Substitutions in a nanobody against a bacterial peptidase domain

A tyrosine on one of the target's strands meets the starting nanobody in two ways, offering its side chain for packing and its backbone for a hydrogen bond. The target is a bacterial peptidase S24/S26A/S26B/S26C domain-containing protein, possibly just one domain of it. All structures and binding outcomes here are computed, and none has been tested by experiment.

Target sequence: MEASSCSKAEPFALQVLGDSMQPEFMEGVVIVVDPEGIVRDGCYVVALDLKDEYTFRQYRAYDEKHFLVPLNDLYETEAFKGPTHIKGVVIQQAGKRRKDRKFY

Starting nanobody: DVQLVESGGGLVQAGGSLGLSCAASGTVASIYDVGWYRQAPGKQREMVATSTVSGTINYADSAKGRFTISRDNAKNTVYLQMNSLKPEDTAVYYCNYKRPLSGDVQEIYWGQGTQVTVSS

Numbering runs sequentially along each chain and follows no antibody scheme. The tyrosine is target Tyr54, and the nanobody reaches it and nearby residues through its CDR3 loop. Every substitution lies in that loop, and residues 100 to 108 always mean the nanobody's. Each variant is made from, and compared with, the parent, the best design up to that point.

1. Gln106 pairs its backbone with target Gln15, makes a further hydrogen bond to it and packs against Leu17. What is the likely effect of changing glutamine 106 to tyrosine? Prediction: a large loss in binding. The variant cannot be placed reliably on the target. A rigid ring may be a poor replacement for a flexible amide that both donates and accepts hydrogen bonds.

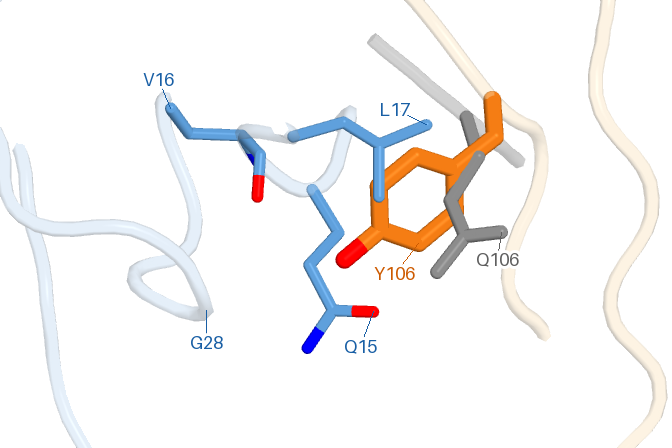
Glutamine 106 to tyrosine, overlaid on the parent's pose near Gln15 and Leu17, with the old side chain gray, the new one orange and target residues blue. Only one of the repeated predictions is pictured each time, with dashes for its possible hydrogen bonds; the text goes by what most predictions agree on, which may be fewer bonds.

2. Asp104 pairs with the backbone of target Leu17, hydrogen-bonds to and rests against Thr55, and forms a salt bridge with Arg57, although the like-charged Glu78 is close. Does aspartate 104 to glycine weaken or strengthen the grip? Prediction: it weakens it greatly, leaving no dependable binding geometry. Glycine removes the carboxylate and loosens the backbone, which probably outweighs any relief from repulsion.

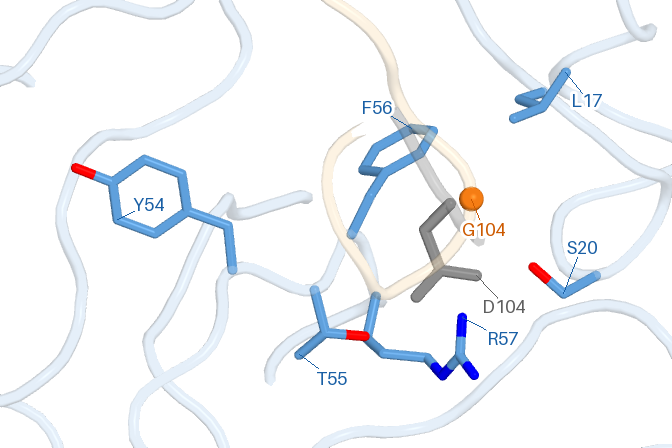
Aspartate 104 to glycine, with target Leu17, Thr55 and Arg57.

3. Leu101 packs against target Leu14 and Tyr54, while Ser102 lies against Tyr54 and hydrogen-bonds to its backbone. Is the variant with leucine 101 to tyrosine and serine 102 to arginine a stronger binder? Prediction: no, it is weaker. Tyr101 keeps the leucine's partners, and Asp104 gains a bond to the Phe56 backbone. Arg102 leaves Tyr54, lies against Glu53 and Thr55, and forms salt bridges with Asp49 and Glu78, close to the positive Arg57. These may not repay the lost backbone bond, though the two substitutions cannot be judged separately.

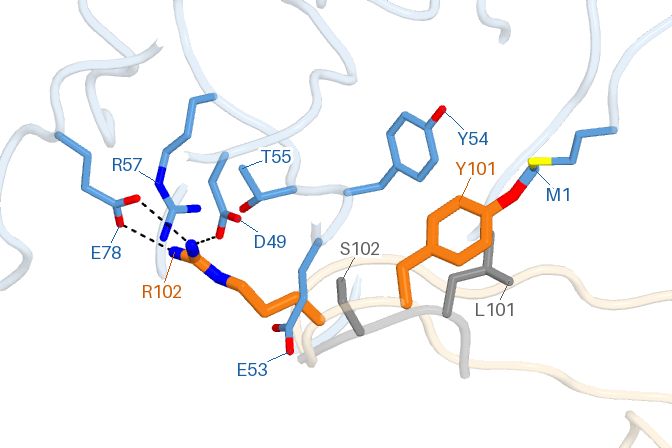
Leucine 101 to tyrosine and serine 102 to arginine, with target Asp49, Tyr54, Arg57 and Glu78.

4. Gln106 hydrogen-bonds to target Gln15 and leans on Leu17. Would a variant with glutamine 106 to histidine outcompete the parent? Prediction: no, it would lose by a wide margin. Its position on the target is uncertain. Histidine can form hydrogen bonds, so polarity alone seems insufficient, and the reach and flexibility of glutamine may matter.

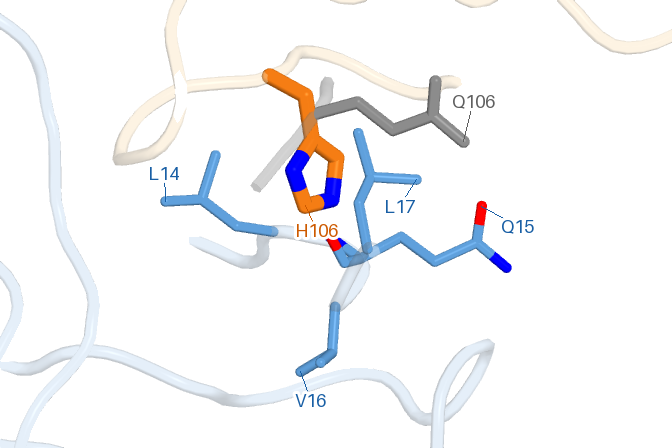
Glutamine 106 to histidine, overlaid on the parent's pose near target Gln15 and Leu17.

5. Gly103 only grazes target Leu17 and Gly18, and Glu107 only grazes Leu14. What happens to binding with glycine 103 to phenylalanine and glutamate 107 to asparagine? Prediction: it decreases sharply. No convincing complex emerges. Such faint original contacts do not explain the loss, and either substitution could be responsible.

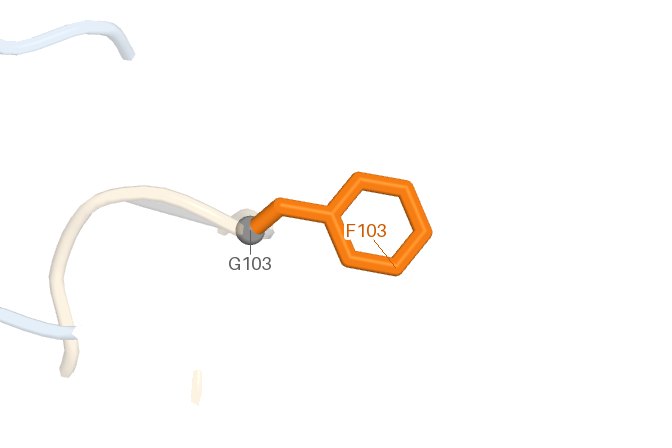
Glycine 103 to phenylalanine, with no target residue near enough to draw.

6. Leu101 sits against target Leu14 and Tyr54, and Glu107 is at the fringe of Leu14. What is the likely effect of leucine 101 to isoleucine with glutamate 107 to valine? Prediction: a large loss in binding, with no trustworthy pose. Both new side chains branch next to the backbone, which could alter the loop's shape, but neither is tested alone.

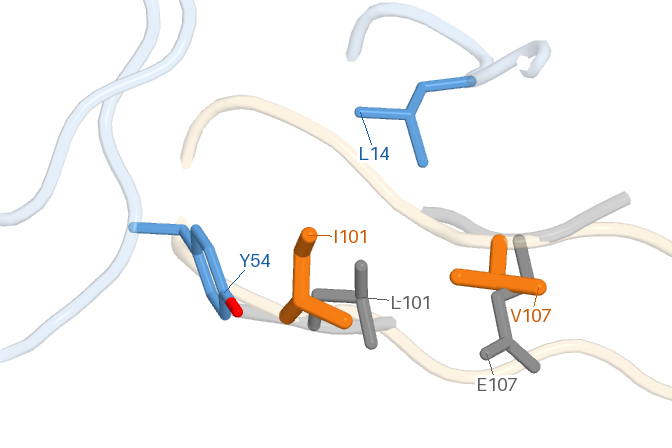
Leucine 101 to isoleucine and glutamate 107 to valine, with target Leu14 and Tyr54.

7. Leu101 covers target Leu14 and Tyr54, and Gln106 engages Gln15 and Leu17. Do leucine 101 to valine and glutamine 106 to tyrosine weaken or strengthen the grip? Prediction: they weaken it greatly. The binding arrangement is unresolved. Tyr106 alone does similar damage in variant 1, so little can be learned about the shorter valine.

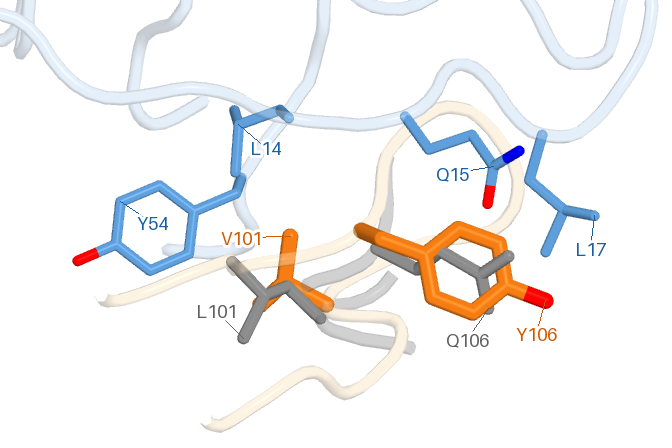
Leucine 101 to valine and glutamine 106 to tyrosine, with target Leu14, Gln15, Leu17 and Tyr54.

8. Ser102 hydrogen-bonds to the backbone of target Tyr54, and Gln106 to Gln15. Is the variant with serine 102 to isoleucine and glutamine 106 to tryptophan a stronger binder? Prediction: no, it is far weaker. It finds no well-defined place on the target. Each substitution trades a polar side chain for a bulkier, more hydrophobic one, and either might disrupt a hydrogen bond.

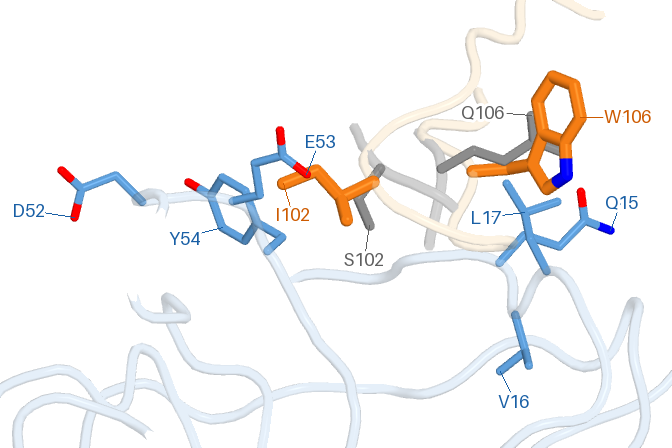
Serine 102 to isoleucine and glutamine 106 to tryptophan, overlaid on the parent's pose near target Gln15, Leu17 and Tyr54.

9. Besides bonding to target Gln15, Gln106 touches the hydrophobic Leu17. Would a variant with glutamine 106 to isoleucine outcompete the parent? Prediction: no, it would lose heavily, and its pose is unreliable. Isoleucine could in principle pack on a leucine, but it has no side-chain hydrogen bond to offer. Aromatic bulk is therefore unlikely to be the only problem at this position.

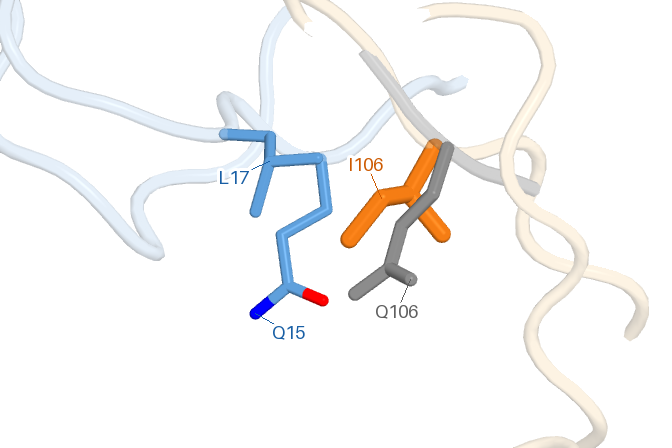
Glutamine 106 to isoleucine, with target Gln15 and Leu17.

10. Ser102 packs against target Tyr54 and bonds to its backbone, while Ile108 rests on Gln15. What happens to binding with serine 102 to alanine and isoleucine 108 to valine? Prediction: it decreases sharply. These small deletions, a hydroxyl and a methyl group, leave no credible complex. The hydroxyl is the more natural suspect because of the hydrogen bond, but the pair does not isolate it.

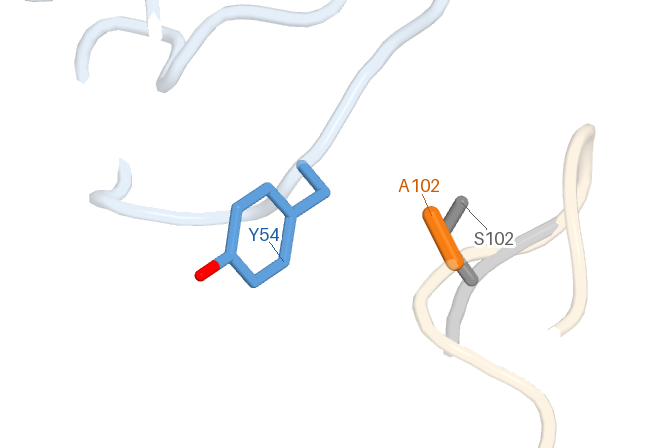
Serine 102 to alanine, with target Tyr54.

11. Asp104 links target Leu17, Thr55 and Arg57, and Val105 packs against Leu14. What is the likely effect of aspartate 104 to glycine with valine 105 to tyrosine? Prediction: a large loss in binding. The variant's placement is doubtful. Gly104 suffices for such a loss in variant 2, so all that can be said of Tyr105 is that it provides no rescue.

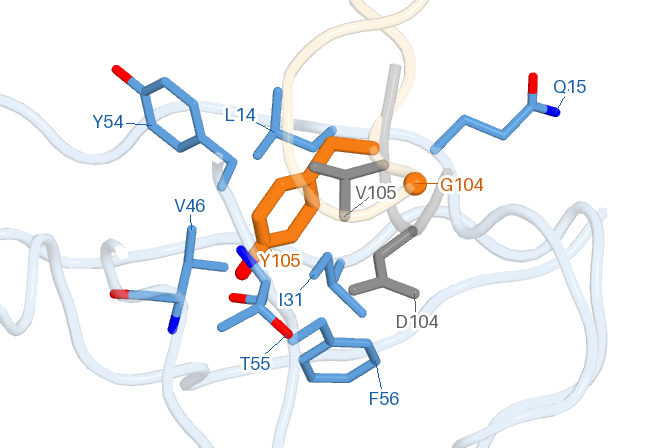
Aspartate 104 to glycine and valine 105 to tyrosine, overlaid on the parent's pose near target Leu14, Tyr54, Thr55 and Phe56.

12. Gly103 makes only glancing contact with target Leu17 and Gly18. Does glycine 103 to histidine weaken or strengthen the grip? Prediction: it strengthens it, and this variant becomes the parent. His103 skims the same residues, so its contacts do not explain the gain. A less flexible backbone is one possibility, although phenylalanine brings no visible benefit when paired with Asn107 in variant 5.

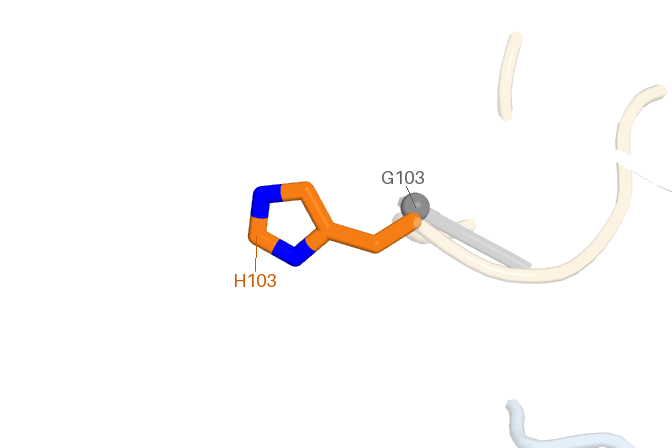
Glycine 103 to histidine, with no target residue near enough to draw.

13. In the new parent, Asp104 hydrogen-bonds to target Ser20 while keeping its links to Leu17, Thr55 and Arg57. Is the variant with aspartate 104 to asparagine a stronger binder? Prediction: no, it is weaker. Asn104 retains the Leu17 and Ser20 bonds but moves from Thr55 to Phe56, packing there and bonding to its backbone. The Arg57 salt bridge disappears, as does the bond from Ser102 to Tyr54. Since the side chains are nearly the same shape, the negative charge probably matters.

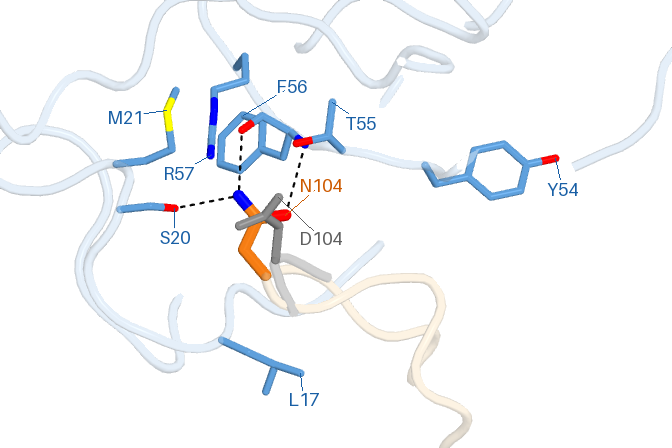
Aspartate 104 to asparagine, with target Leu17, Ser20, Thr55, Phe56 and Arg57.

14. Pro100 just brushes target Leu17, and Leu101 packs against Leu14 and Tyr54. Would a variant with proline 100 to lysine and leucine 101 to tryptophan outcompete the parent? Prediction: yes, plausibly it would, and it becomes the parent, carrying His103 along. Lys100 now lies against Leu17. Trp101 keeps the leucine's partners and extends to Phe12, Val46 and Lys87, while Asp104 gives up its bond to Ser20. The broad indole seems well suited to this mostly hydrophobic patch, though the gain belongs to the pair.

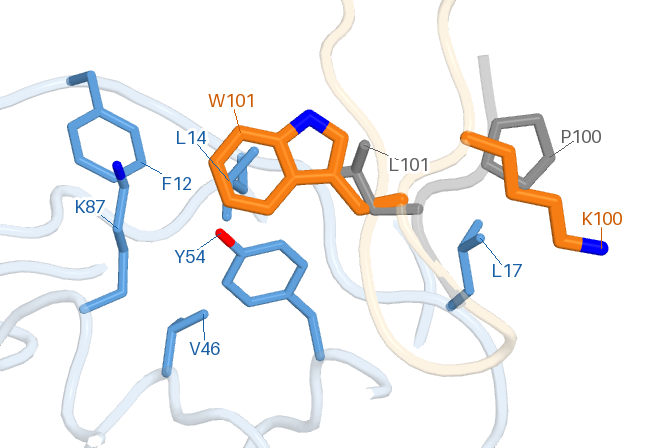
Proline 100 to lysine and leucine 101 to tryptophan, with target Phe12, Leu14, Leu17, Val46, Tyr54 and Lys87.

15. Asp104 still pairs with the backbone of target Leu17 and engages Thr55 and Arg57. What happens to binding with aspartate 104 to proline? Prediction: it decreases sharply, and no clear binding mode remains. Proline lacks both the carboxylate and a backbone NH, so it may disturb the backbone pairing as well as removing the salt bridge.

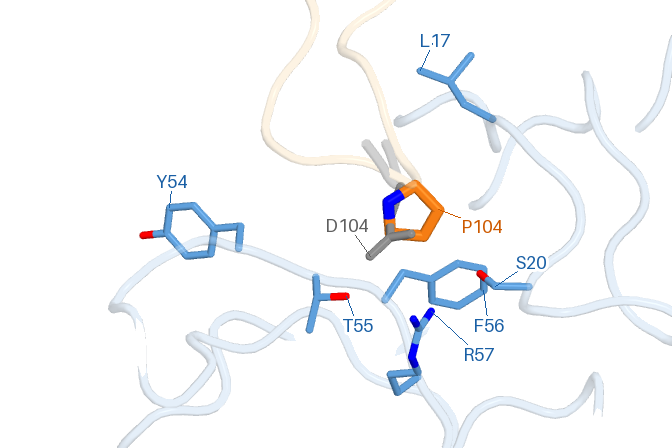
Aspartate 104 to proline, with target Leu17, Thr55 and Arg57.

16. Asp104 holds target Leu17, Thr55 and Arg57, and Gln106 holds Gln15 and touches Leu17. What is the likely effect of aspartate 104 to asparagine with glutamine 106 to phenylalanine? Prediction: a large loss in binding. Both backbone pairings survive, but Asn104 again trades Thr55 and Arg57 for Ser20 and Phe56. Phe106 packs against Gln15 and Leu17 without the additional hydrogen bond. His103 gains a bond to Thr55, and Lys100 leaves Leu17. Backbone pairing and packing apparently cannot make up for the original polar side chains.

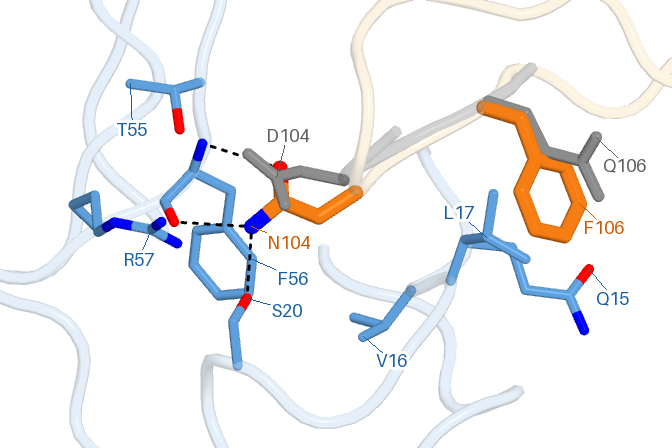
Aspartate 104 to asparagine and glutamine 106 to phenylalanine, with target Gln15, Leu17, Ser20, Phe56 and Arg57.

17. Ile108 rests against target Gln15. Does isoleucine 108 to leucine weaken or strengthen the grip? Prediction: neither, it is essentially unchanged, and the parent keeps its isoleucine. Leu108 makes the same contact, suggesting that an aliphatic side chain of this size serves with either branching pattern.

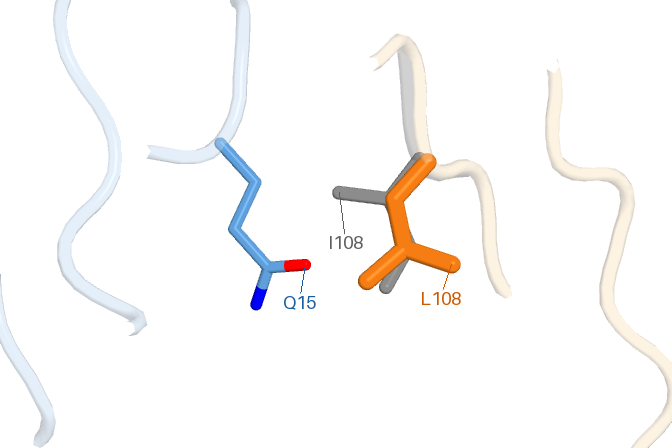
Isoleucine 108 to leucine, with target Gln15.

18. Trp101 spans target Phe12, Leu14, Val46, Tyr54 and Lys87, while Glu107 hardly reaches Leu14. Is the variant with tryptophan 101 to isoleucine and glutamate 107 to isoleucine a stronger binder? Prediction: no, it is weaker. Ile101 reaches only Leu14, and Ile107 remains peripheral. Asp104 regains its bond to Ser20 but no longer packs on Thr55. The uncovered patch is a likely cause, although losing Glu107 may contribute.

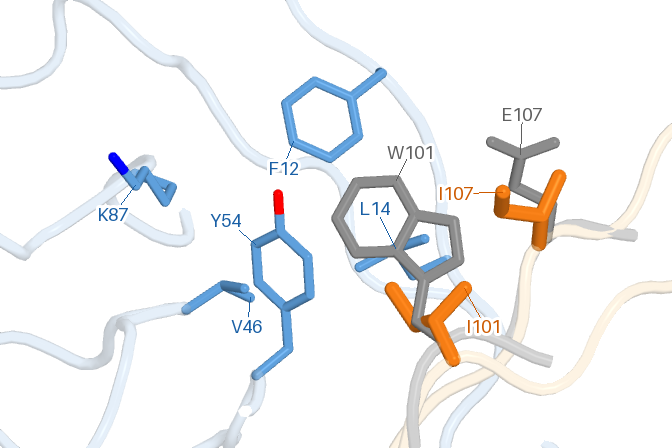
Tryptophan 101 to isoleucine and glutamate 107 to isoleucine, with target Phe12, Leu14, Val46, Tyr54 and Lys87.

19. Ser102 lies against target Tyr54 and hydrogen-bonds to its backbone. Would a variant with serine 102 to arginine outcompete the parent? Prediction: no, it would lose by a wide margin. Arg102 touches only Glu53, without the salt bridges of variant 3, and the nanobody's Asp1 ends up near the like-charged target Glu10. Both arginine variants abandon Tyr54, which suggests that a small hydroxyl fits here better than a long, charged side chain.

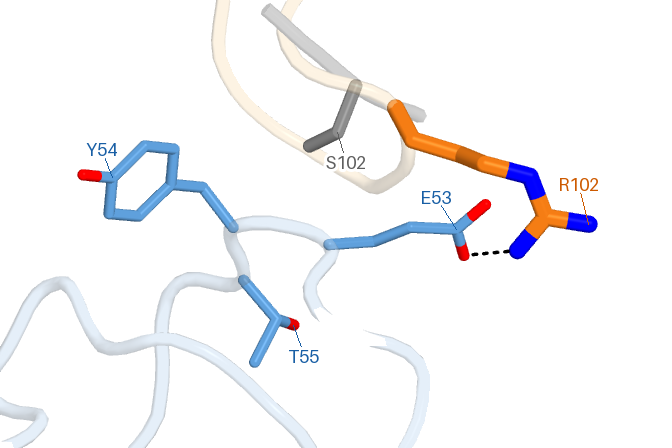
Serine 102 to arginine, with target Glu53, Tyr54 and Thr55.

The best design overall is variant 14, which carries proline 100 to lysine, leucine 101 to tryptophan and glycine 103 to histidine. It is predicted to bind far better than the starting nanobody, with moderate confidence in the modelled interface.

Final nanobody: DVQLVESGGGLVQAGGSLGLSCAASGTVASIYDVGWYRQAPGKQREMVATSTVSGTINYADSAKGRFTISRDNAKNTVYLQMNSLKPEDTAVYYCNYKRKWSHDVQEIYWGQGTQVTVSS

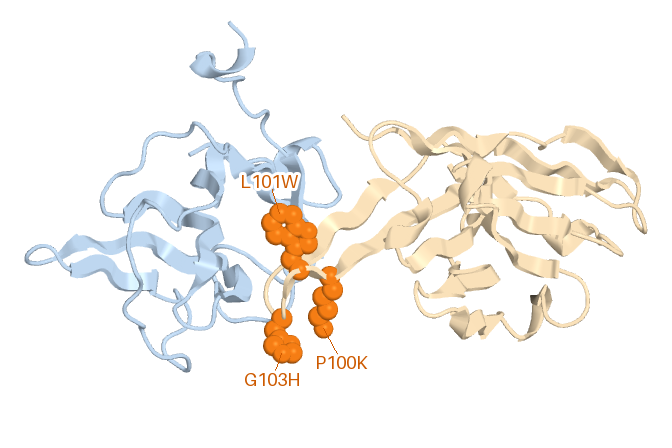
The final complex, with the target pale blue, the nanobody pale orange and the side chains that differ from the start as orange spheres.

Against this target, the predictions favor a CDR3 that preserves its polar anchors and packs broadly beside them. The anchors are a small hydroxyl at 102 for the backbone of target Tyr54, an aspartate at 104 for Thr55 and Arg57, and a glutamine at 106 for Gln15. Positions 104 and 106 also pair with the target backbone at Leu17 and Gln15.

For packing, they favor tryptophan at 101 across target Phe12, Leu14, Val46, Tyr54 and Lys87, together with lysine at 100 against Leu17. Val105 sits on Leu14 and Phe56 in the final design, and either isoleucine or leucine at 108 covers Gln15. Histidine is preferred to glycine at 103, for reasons the contacts leave open.

The predictions argue against removing the charge at 104, putting a ring or a branched hydrophobe at 106, and placing arginine at 102. Isoleucine or valine at 101 and replacements of Glu107 also warrant caution, though these appear only in paired substitutions and their individual costs are unknown.